# Side-chain swaps in a minibinder against TrbB

The target was TrbB, the type-F conjugative transfer system pilin assembly thiol-disulfide isomerase from Gammaproteobacteria.

Target sequence: MKKSLLALLLLSSLAHASTWEEIAALDAEKSAVSAQPAAPASVSTTAARPARWLPLSNGQRVNLANWKVVVFIQSSCPYCHKFDPVLKATAEQHGFEVMAFSLDGQGDPTYPSPLMATPEVMKEFFAGLPVATPTTFLVNVNTMATFPLLQGAVEQPMFLSRLDEVFLFALQGGQQ

Starting binder sequence: SLSREEQRRRGFRYLYLGAMNEPNPREFLKEFVREHLGDEAEAIVAAIDDDLDFDAILERITTEQALRLFRLFLLSQ

Predicted complex (target, then binder):
């Protein structure tokens, strides 16, 4: 049975990785047309972020410029130390950006300057989820829609596979 | 889905937390708001000068402004 966006994920294992079940366009030209910045003279210099198209397994594509990957870490987190380099490399290779929050306010070698995961932030992201690190989310920068991505450390293929699944679900929900 | 009020609060919260991570949070917020809100900025800048408290500043920010700041902040990171 397919439920809501926030369908209950299978609980993460105490092992090194967890598996979730689930879950699962755009104004047509938004990203392609906005590749050309139109800067007003002195008021605001706004550069449109270039489109970064990610093809999905169903033949659709998603503009990664609309999305932010958010990762929750803490400084004394062995799985973070294993996963964070994989996430950073994957982000660089595919052209998406990563914002890090830290449960203890301290970074790690990969993400040395995270934002503080305040109680309000934790409630916003982890409603219905076990608190764990590393945990990743997708956030739509236009709508604020937020989707759980992964809990635990994984290698790039599984990260990309899960990314595909969650984008497909997000598109079905009307995200772009 | 989020209410308009929750959009306002969450939208601004990202920028606010970013600013608190800077050496000079007040100047970072003022510069960011001026850069991205243009003519709309000065009421908010005045609030930032008055009190660096989240709720005090948020009272001067509309939902539309908060969503714009949210997007621009996330893209800048």
């Amino acid at each position: 049975m397919k439920k809501s966006l926030l369908a209950l994920l299978l609980l993460s294992s105490l092992a090194h990785a967890s598996t979730w079940e689930e879950i699962a366009a755009l104004d047509a030209e938004k990203s392609a047309v906005s590749a050309q910045p139109a800067a007003p003279a002195s008021v605001s210099t706004t550069a449109a972020r270039p489109a970064r198209w990610l093809p999905l397994s169903n033949g659709q594509r998603v503009n990664l410029a609309n999305w932010k990957v958010v990762v929750f870490i803490q400084s004394s987190c062995p799985y973070c130390h294993k996963f964070d380099p994989v996430l950073k490399a994957t982000a660089e290779q595919h052209g998406f950006e990563v914002m890090a929050f830290s449960l203890d306010g301290q970074g790690d070698p990969t993400y040395p300057s995270p934002l503080m995961a305040t109680p309000e932030v934790m409630k916003e992201f982890f409603a219905g989820l076990p608190v764990a690190t590393p945990t990743t989310f997708l956030v739509n920068v236009n709508t604020m829609a937020t989707f759980p991505l992964l809990q635990g450390a994984v290698e790039q293929p599984m990260f990309l596979s899960r990314l595909d699944e969650v984008f497909l679900f997000a598109l079905q929900g009307g995200q772009q | 889905s989020l209410s308009r009020e929750e959009q306002r609060r969450r939208g601004f919260r990202y920028l606010y937390l970013g600013a608190m991570n800077e050496p000079n949070p007040r100047e970072f917020l003022k510069e960011f708001v001026r850069e991205h809100l243009g003519d709309e900025a000065e009421a908010i800048v005045a609030a930032i000068d008055d009190d660096l408290d989240f709720d005090a500043i948020l009272e001067r920010i509309t939902t539309e402004q908060a969503l714009r700041l949210f997007r621009l902040f996330l893209l800048s990171q």

All structures and binding effects described here came from predictions, not measurements.

## 1. Gly11 to Phe, Leu17 to Ala, Asn21 to Gln

Together, these three swaps in binder helix 1 were predicted to weaken binding greatly. In the starting design, Gly11 lay against target Met144, Leu17 brushed a patch around target Phe101 and Val121, and Asn21 hydrogen-bonded to the backbone of target Pro114. The new design could not be placed reliably on the target, and no single swap could be blamed.

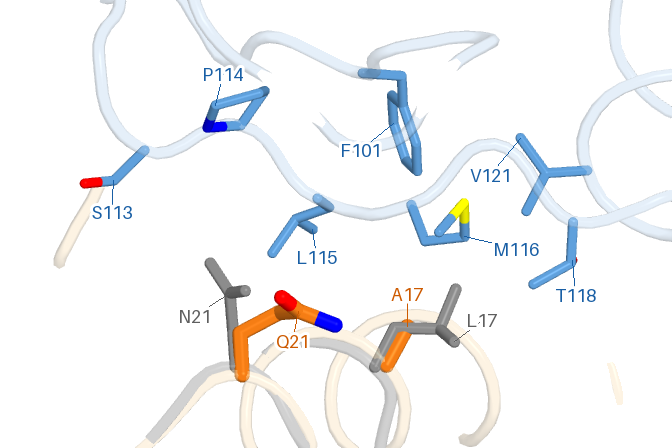
Leu17 to Ala and Asn21 to Gln overlaid on the earlier pose, with old side chains gray, new ones orange, and target residues including Phe101, Pro114 and Val121 blue. In every panel, a dashed line is a polar contact in that particular model; a bond that most other predictions lack is treated as absent in the text.

## 2. Leu17 to Ala

When Leu17 to Ala went into the binder alone, predicted affinity fell. Alanine still grazed target Phe101, Thr118 and Val121 but no longer reached Leu115 or Met116. The binder shifted, and its Tyr14 came off target Phe101. This largely nonpolar patch seemed to need the longer side chain, and the starting design remained the running best.

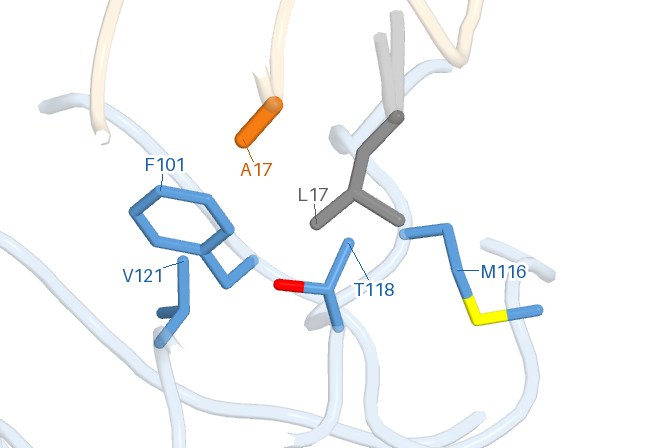
Leu17 to Ala beside target Phe101, Met116, Thr118 and Val121.

## 3. Arg13 to Val

Relative to the running best, Arg13 to Val in helix 1 was predicted to bind far worse. Arginine had rested on target Glu120 and formed a salt bridge with Glu124, whereas the valine design had no dependable bound structure. Losing that charge pair may have been more than the starting interface could absorb. The swap was dropped.

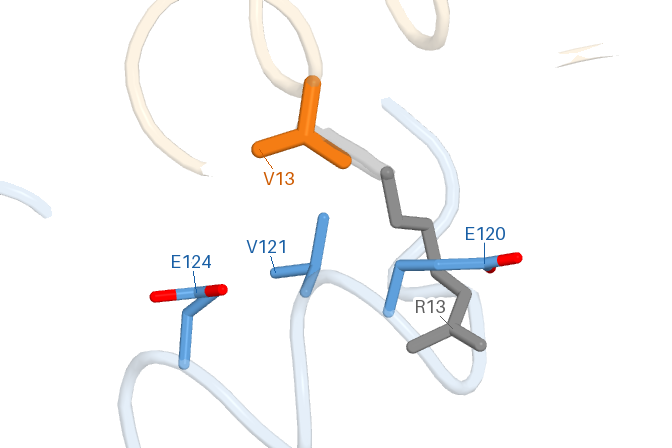
Arg13 to Val beside target Glu120, Val121 and Glu124.

## 4. Arg26 to Lys

Arg26 to Lys strongly disfavored complex formation in the model and was not kept. Binder Arg26, in helix 2, had made no lasting contact with the target, and lysine preserved its charge, yet no convincing binding arrangement emerged. The contacts did not explain this result.

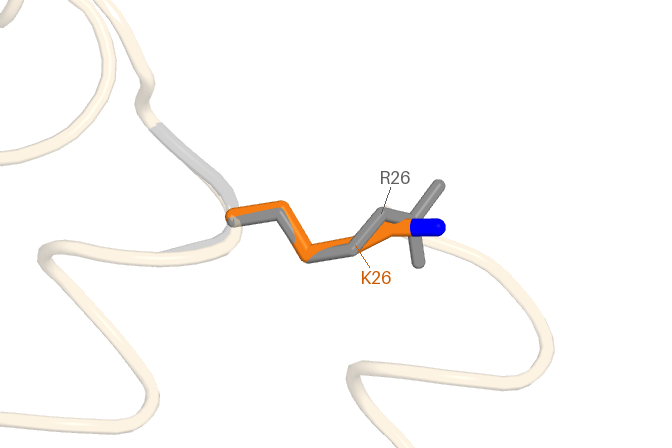
Arg26 to Lys overlaid on the earlier pose, with no target residue near enough to draw.

## 5. Phe70 to Gly

Phe70 to Gly improved predicted binding and became part of the running best. The ring, on binder helix 5, had sat against target Val141 and Met144, while glycine only skimmed Met144. The binder resettled: its Arg10 hydrogen-bonded to target Thr146, its Tyr14 moved from target Phe101 to Met144, and its Leu17 pressed against Phe101. Removing the ring may have let helix 1 seat better, outweighing losses such as binder Asn21's hydrogen bond to target Pro114.

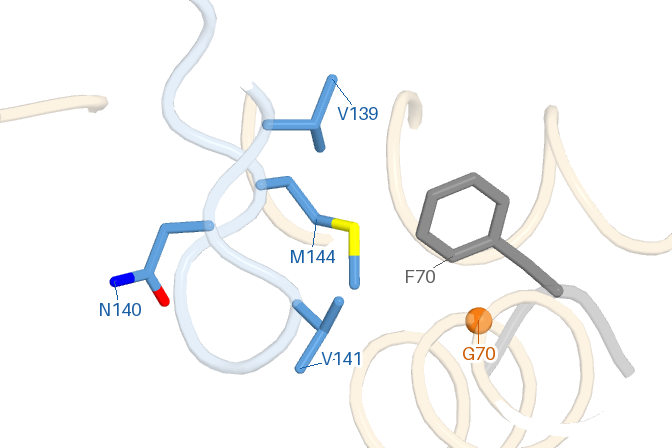
Phe70 to Gly beside target Val139, Asn140, Val141 and Met144.

## 6. Arg10 to Ser

With Arg10 to Ser in binder helix 1, predicted affinity roughly held. Arginine had lain along target Glu124 and Met144 and hydrogen-bonded to Thr146. Serine kept the Met144 contact and hydrogen-bonded to Glu124 instead, apparently an even trade. The running best retained arginine.

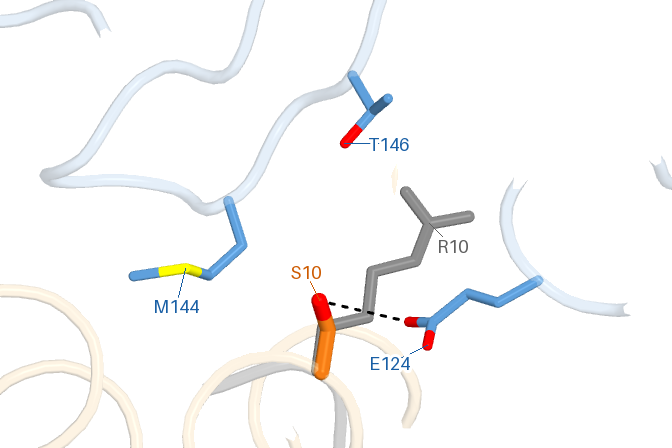
Arg10 to Ser beside target Glu124, Met144 and Thr146.

## 7. Arg4 to Ile, Glu64 to Arg, Gly70 to Ile

Compared with the running best, this design was predicted to bind far worse, and it was set aside without a reliable pose. Neither binder Arg4 in helix 1 nor Glu64 in helix 5 had touched the target consistently. Isoleucine at position 70 may have brought back crowding near target Met144, but its effect could not be separated from the two charge changes.

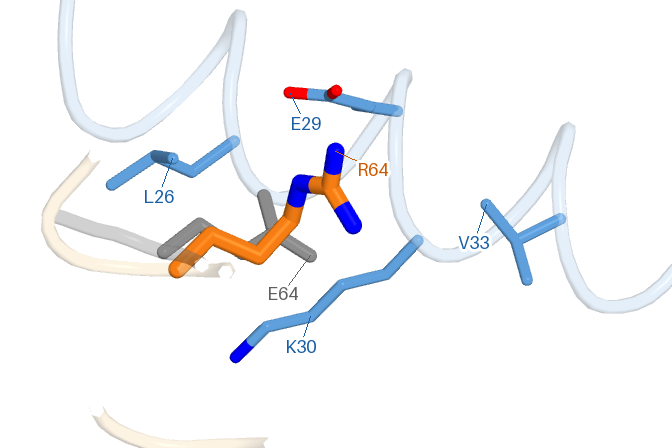
Glu64 to Arg overlaid on the earlier pose, near target Leu26, Glu29, Lys30 and Val33.

## 8. Arg13 to Ile

Arg13 to Ile was predicted to favor complex formation and was carried forward. Isoleucine gave up the salt bridge but fitted against Glu120, Val121 and Glu124 on the target helix, while binder Arg9 took over the pairing with Glu124. Binder Leu17 gained target Leu115, and binder Tyr14 traded target Met99 for Phe101. A branched nonpolar residue probably suited Val121 and the glutamates' carbon stems once a neighbor supplied the charge.

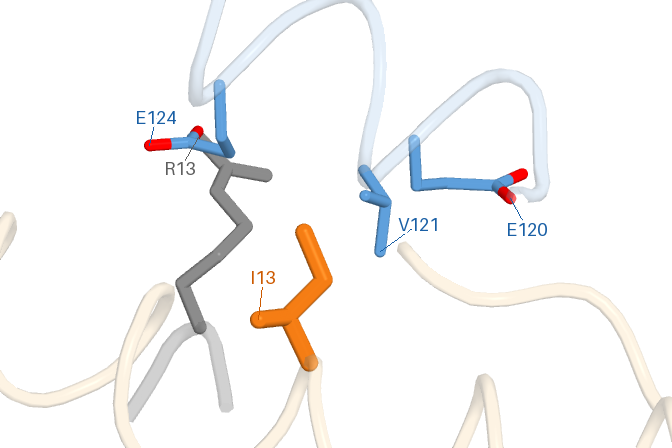
Arg13 to Ile beside target Glu120, Val121 and Glu124.

## 9. Leu2 to Phe

Leu2 to Phe had essentially no effect on predicted binding. From the binder's N-terminal loop, both side chains met target Met144 and Ala145, and the ring also reached target Ser31. An extra contact with a small polar residue seemed to be worth little, and leucine stayed.

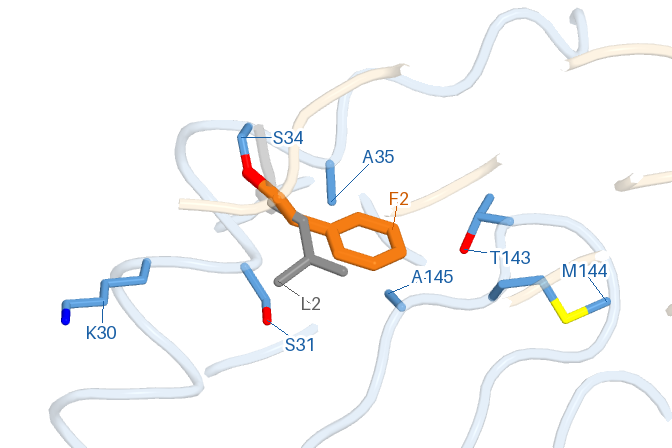
Leu2 to Phe among target residues including Ser31, Met144 and Ala145.

## 10. Tyr14 to Val

When Tyr14 to Val was put into helix 1, predicted affinity fell sharply. Tyrosine had nestled among target Phe101, Phe125 and Met144, while valine made only glancing contact with Met144. The binder moved, taking its Ile13 off target Glu120 and its Leu17 off target Leu115. Valine was probably too short to fill this aromatic-rich site, and tyrosine was kept.

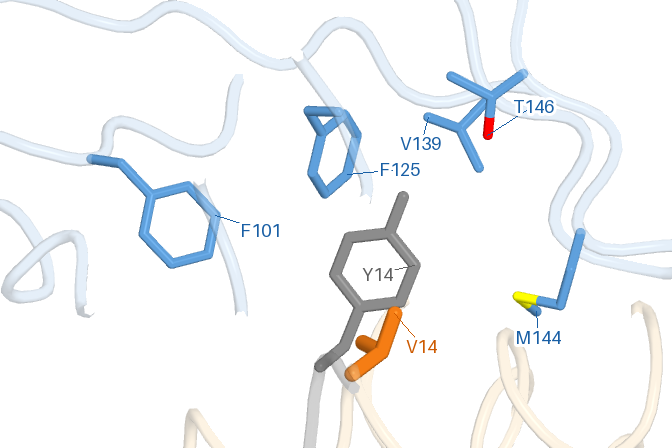
Tyr14 to Val among target residues including Phe101, Phe125 and Met144.

## 11. Arg9 to Lys, Tyr16 to His, Phe73 to Leu

Against the running best, these swaps gave far worse predicted binding and were discarded. In binder helix 1, Arg9 had paired with target Glu124 and Tyr16 had grazed Glu120, while Phe73 in binder helix 5 had leaned on target Leu115. Each replacement was somewhat smaller and may have lost reach, but without a trustworthy structure the cause remained open.

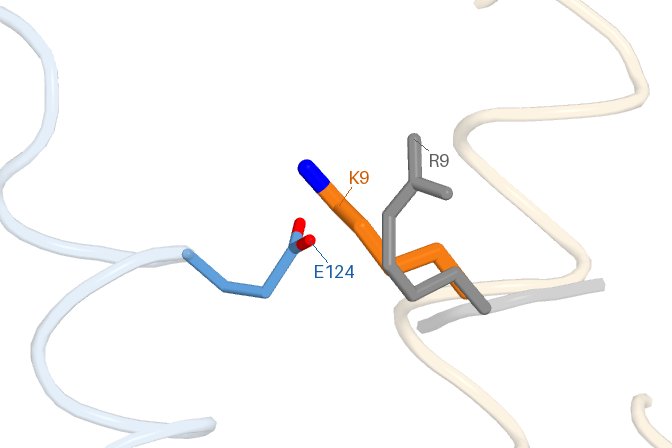
Arg9 to Lys overlaid on the earlier pose, beside target Glu124.

## 12. Ile13 to Val, Met20 to His, Leu72 to Ala

These three swaps favored complex formation in the model, and all entered the running best. Val13 kept isoleucine's contacts with target Glu120, Val121 and Glu124. In helix 1, His20 only brushed target Thr118, where methionine had packed, and in helix 5, Ala72 lost leucine's contact with target Thr46. Binder Tyr14 regained target Met99, and binder Tyr16 settled against target Glu120.

No swap could be credited alone. Valine at position 13 had fared badly in design 3, so its effect seemed to depend on its surroundings, perhaps on the pose adopted with binder Gly70.

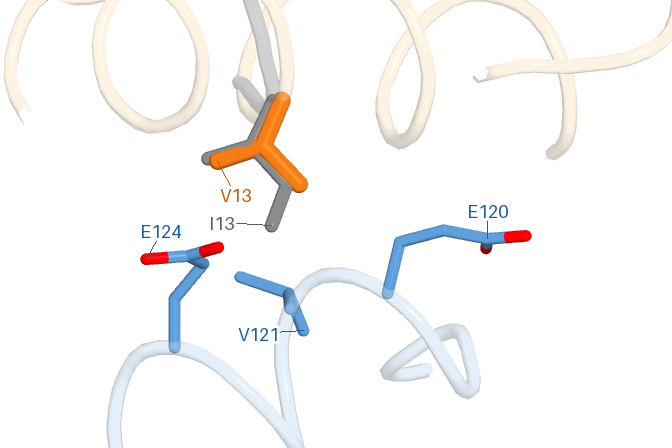
Ile13 to Val beside target Glu120, Val121 and Glu124.

## 13. Phe54 to Pro

Phe54 to Pro greatly weakened predicted binding and was dropped. The ring had reached from binder helix 4 to target Glu120, whereas proline made no steady contact. The pose changed, pulling binder Val13 away from target Glu120 and Val121. Proline lacks a backbone amide hydrogen, so it may have disturbed the helix as well as removing the contact.

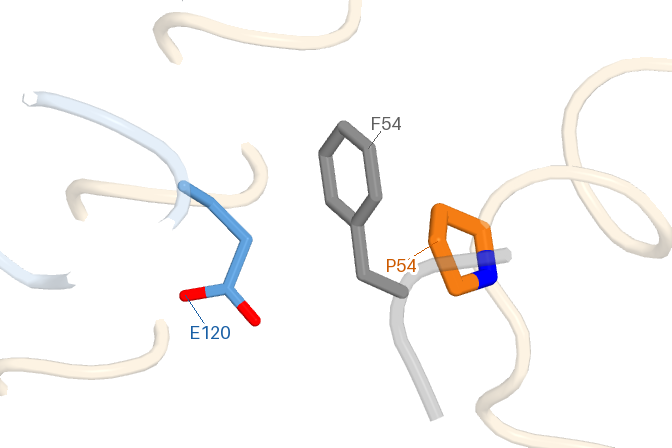
Phe54 to Pro beside target Glu120.

## 14. Arg10 to His, Leu37 to His, Leu74 to Asp

With these swaps in the binder, predicted affinity dropped steeply, no credible pose remained, and none was kept. Binder Arg10 had formed a salt bridge with target Glu124, and Leu37 in binder helix 2 had skimmed target Val43. Leu74 in binder helix 5 had lain against target Met99, Val141 and Met144, with its backbone hydrogen-bonded to Lys68. Burying aspartate in that nonpolar patch was a plausible cause, though it was not tested alone.

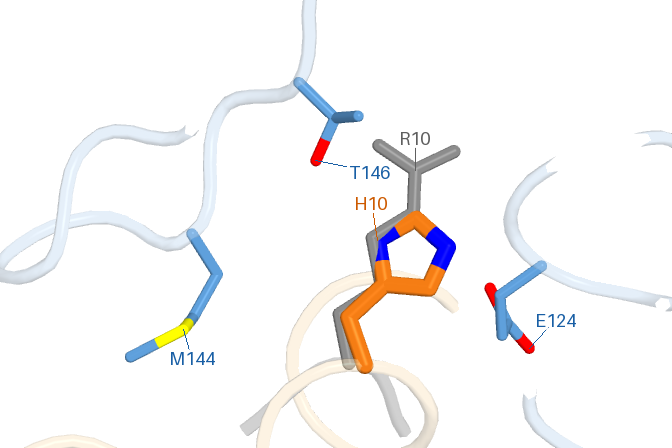
Arg10 to His overlaid on the earlier pose, beside target Glu124, Met144 and Thr146.

## 15. Asn21 to Leu, Leu67 to Tyr, Phe73 to His

Relative to the running best, this design was expected to bind far worse. It could not be positioned with confidence and was set aside. Binder Asn21 had hydrogen-bonded to the backbone of target Met116, which a leucine side chain cannot do. In binder helix 5, tyrosine added bulk where Leu67 had met target Thr143 and Met144, and histidine added polarity where Phe73 had met target Leu115. Any of these could have contributed.

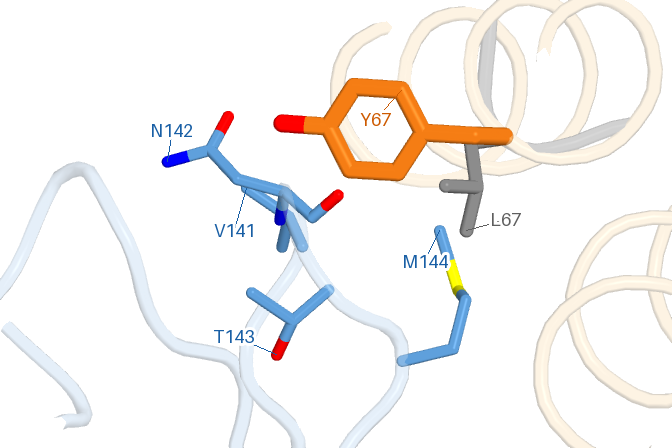
Leu67 to Tyr overlaid on the earlier pose, beside target Val141, Asn142, Thr143 and Met144.

## 16. Leu67 to Asp

Leu67 to Asp was predicted to disfavor complex formation and was not adopted. Aspartate kept leucine's contact with target Met144 but lost Thr143. As the binder shifted, its Gln7 lost a hydrogen bond to the Thr143 backbone and its Leu2 left target Ala145. A short, charged side chain was probably a poor partner for the methionine.

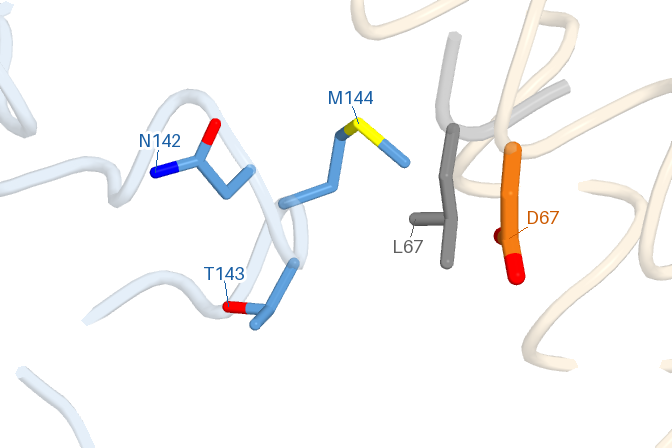
Leu67 to Asp beside target Asn142, Thr143 and Met144.

## The overall best and what the target wants

Design 12 was the overall best, with far better predicted binding than the start and a confidently modelled interface. Its net swaps were Arg13 to Val, Met20 to His, Phe70 to Gly and Leu72 to Ala.

Final binder sequence: SLSREEQRRRGFVYLYLGAHNEPNPREFLKEFVREHLGDEAEAIVAAIDDDLDFDAILERITTEQALRLGRAFLLSQ

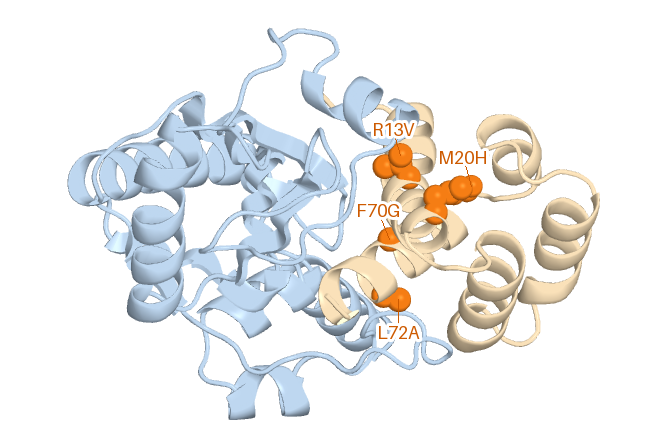
The whole final complex, with the target pale blue, the binder pale orange and side chains that differ from the start as orange spheres.

The predictions favored a nonpolar center carried by binder helices 1 and 5. On helix 1, this meant a large aromatic at position 14 for target Phe101, Phe125 and Met144, and leucine at 17 for target Phe101 and Val121. Isoleucine or valine suited position 13 in designs that also had Gly70. On helix 5, they favored glycine over phenylalanine at 70 and leucine over aspartate at 67. Binder Phe73 and Leu74 added nonpolar contacts, though neither was varied alone.

Around that center, the favored design paired binder Arg9 and Arg10 with target Glu124, although serine was tolerated at 10 in an earlier design. It also kept binder Asn21 bonded to the target backbone and binder Phe54 against target Glu120.

The predictions argued against shrinking binder positions 14 or 17, putting proline at 54, or placing an acid at 67 and possibly 74. They also favored keeping binder Arg26, for reasons the contacts did not reveal.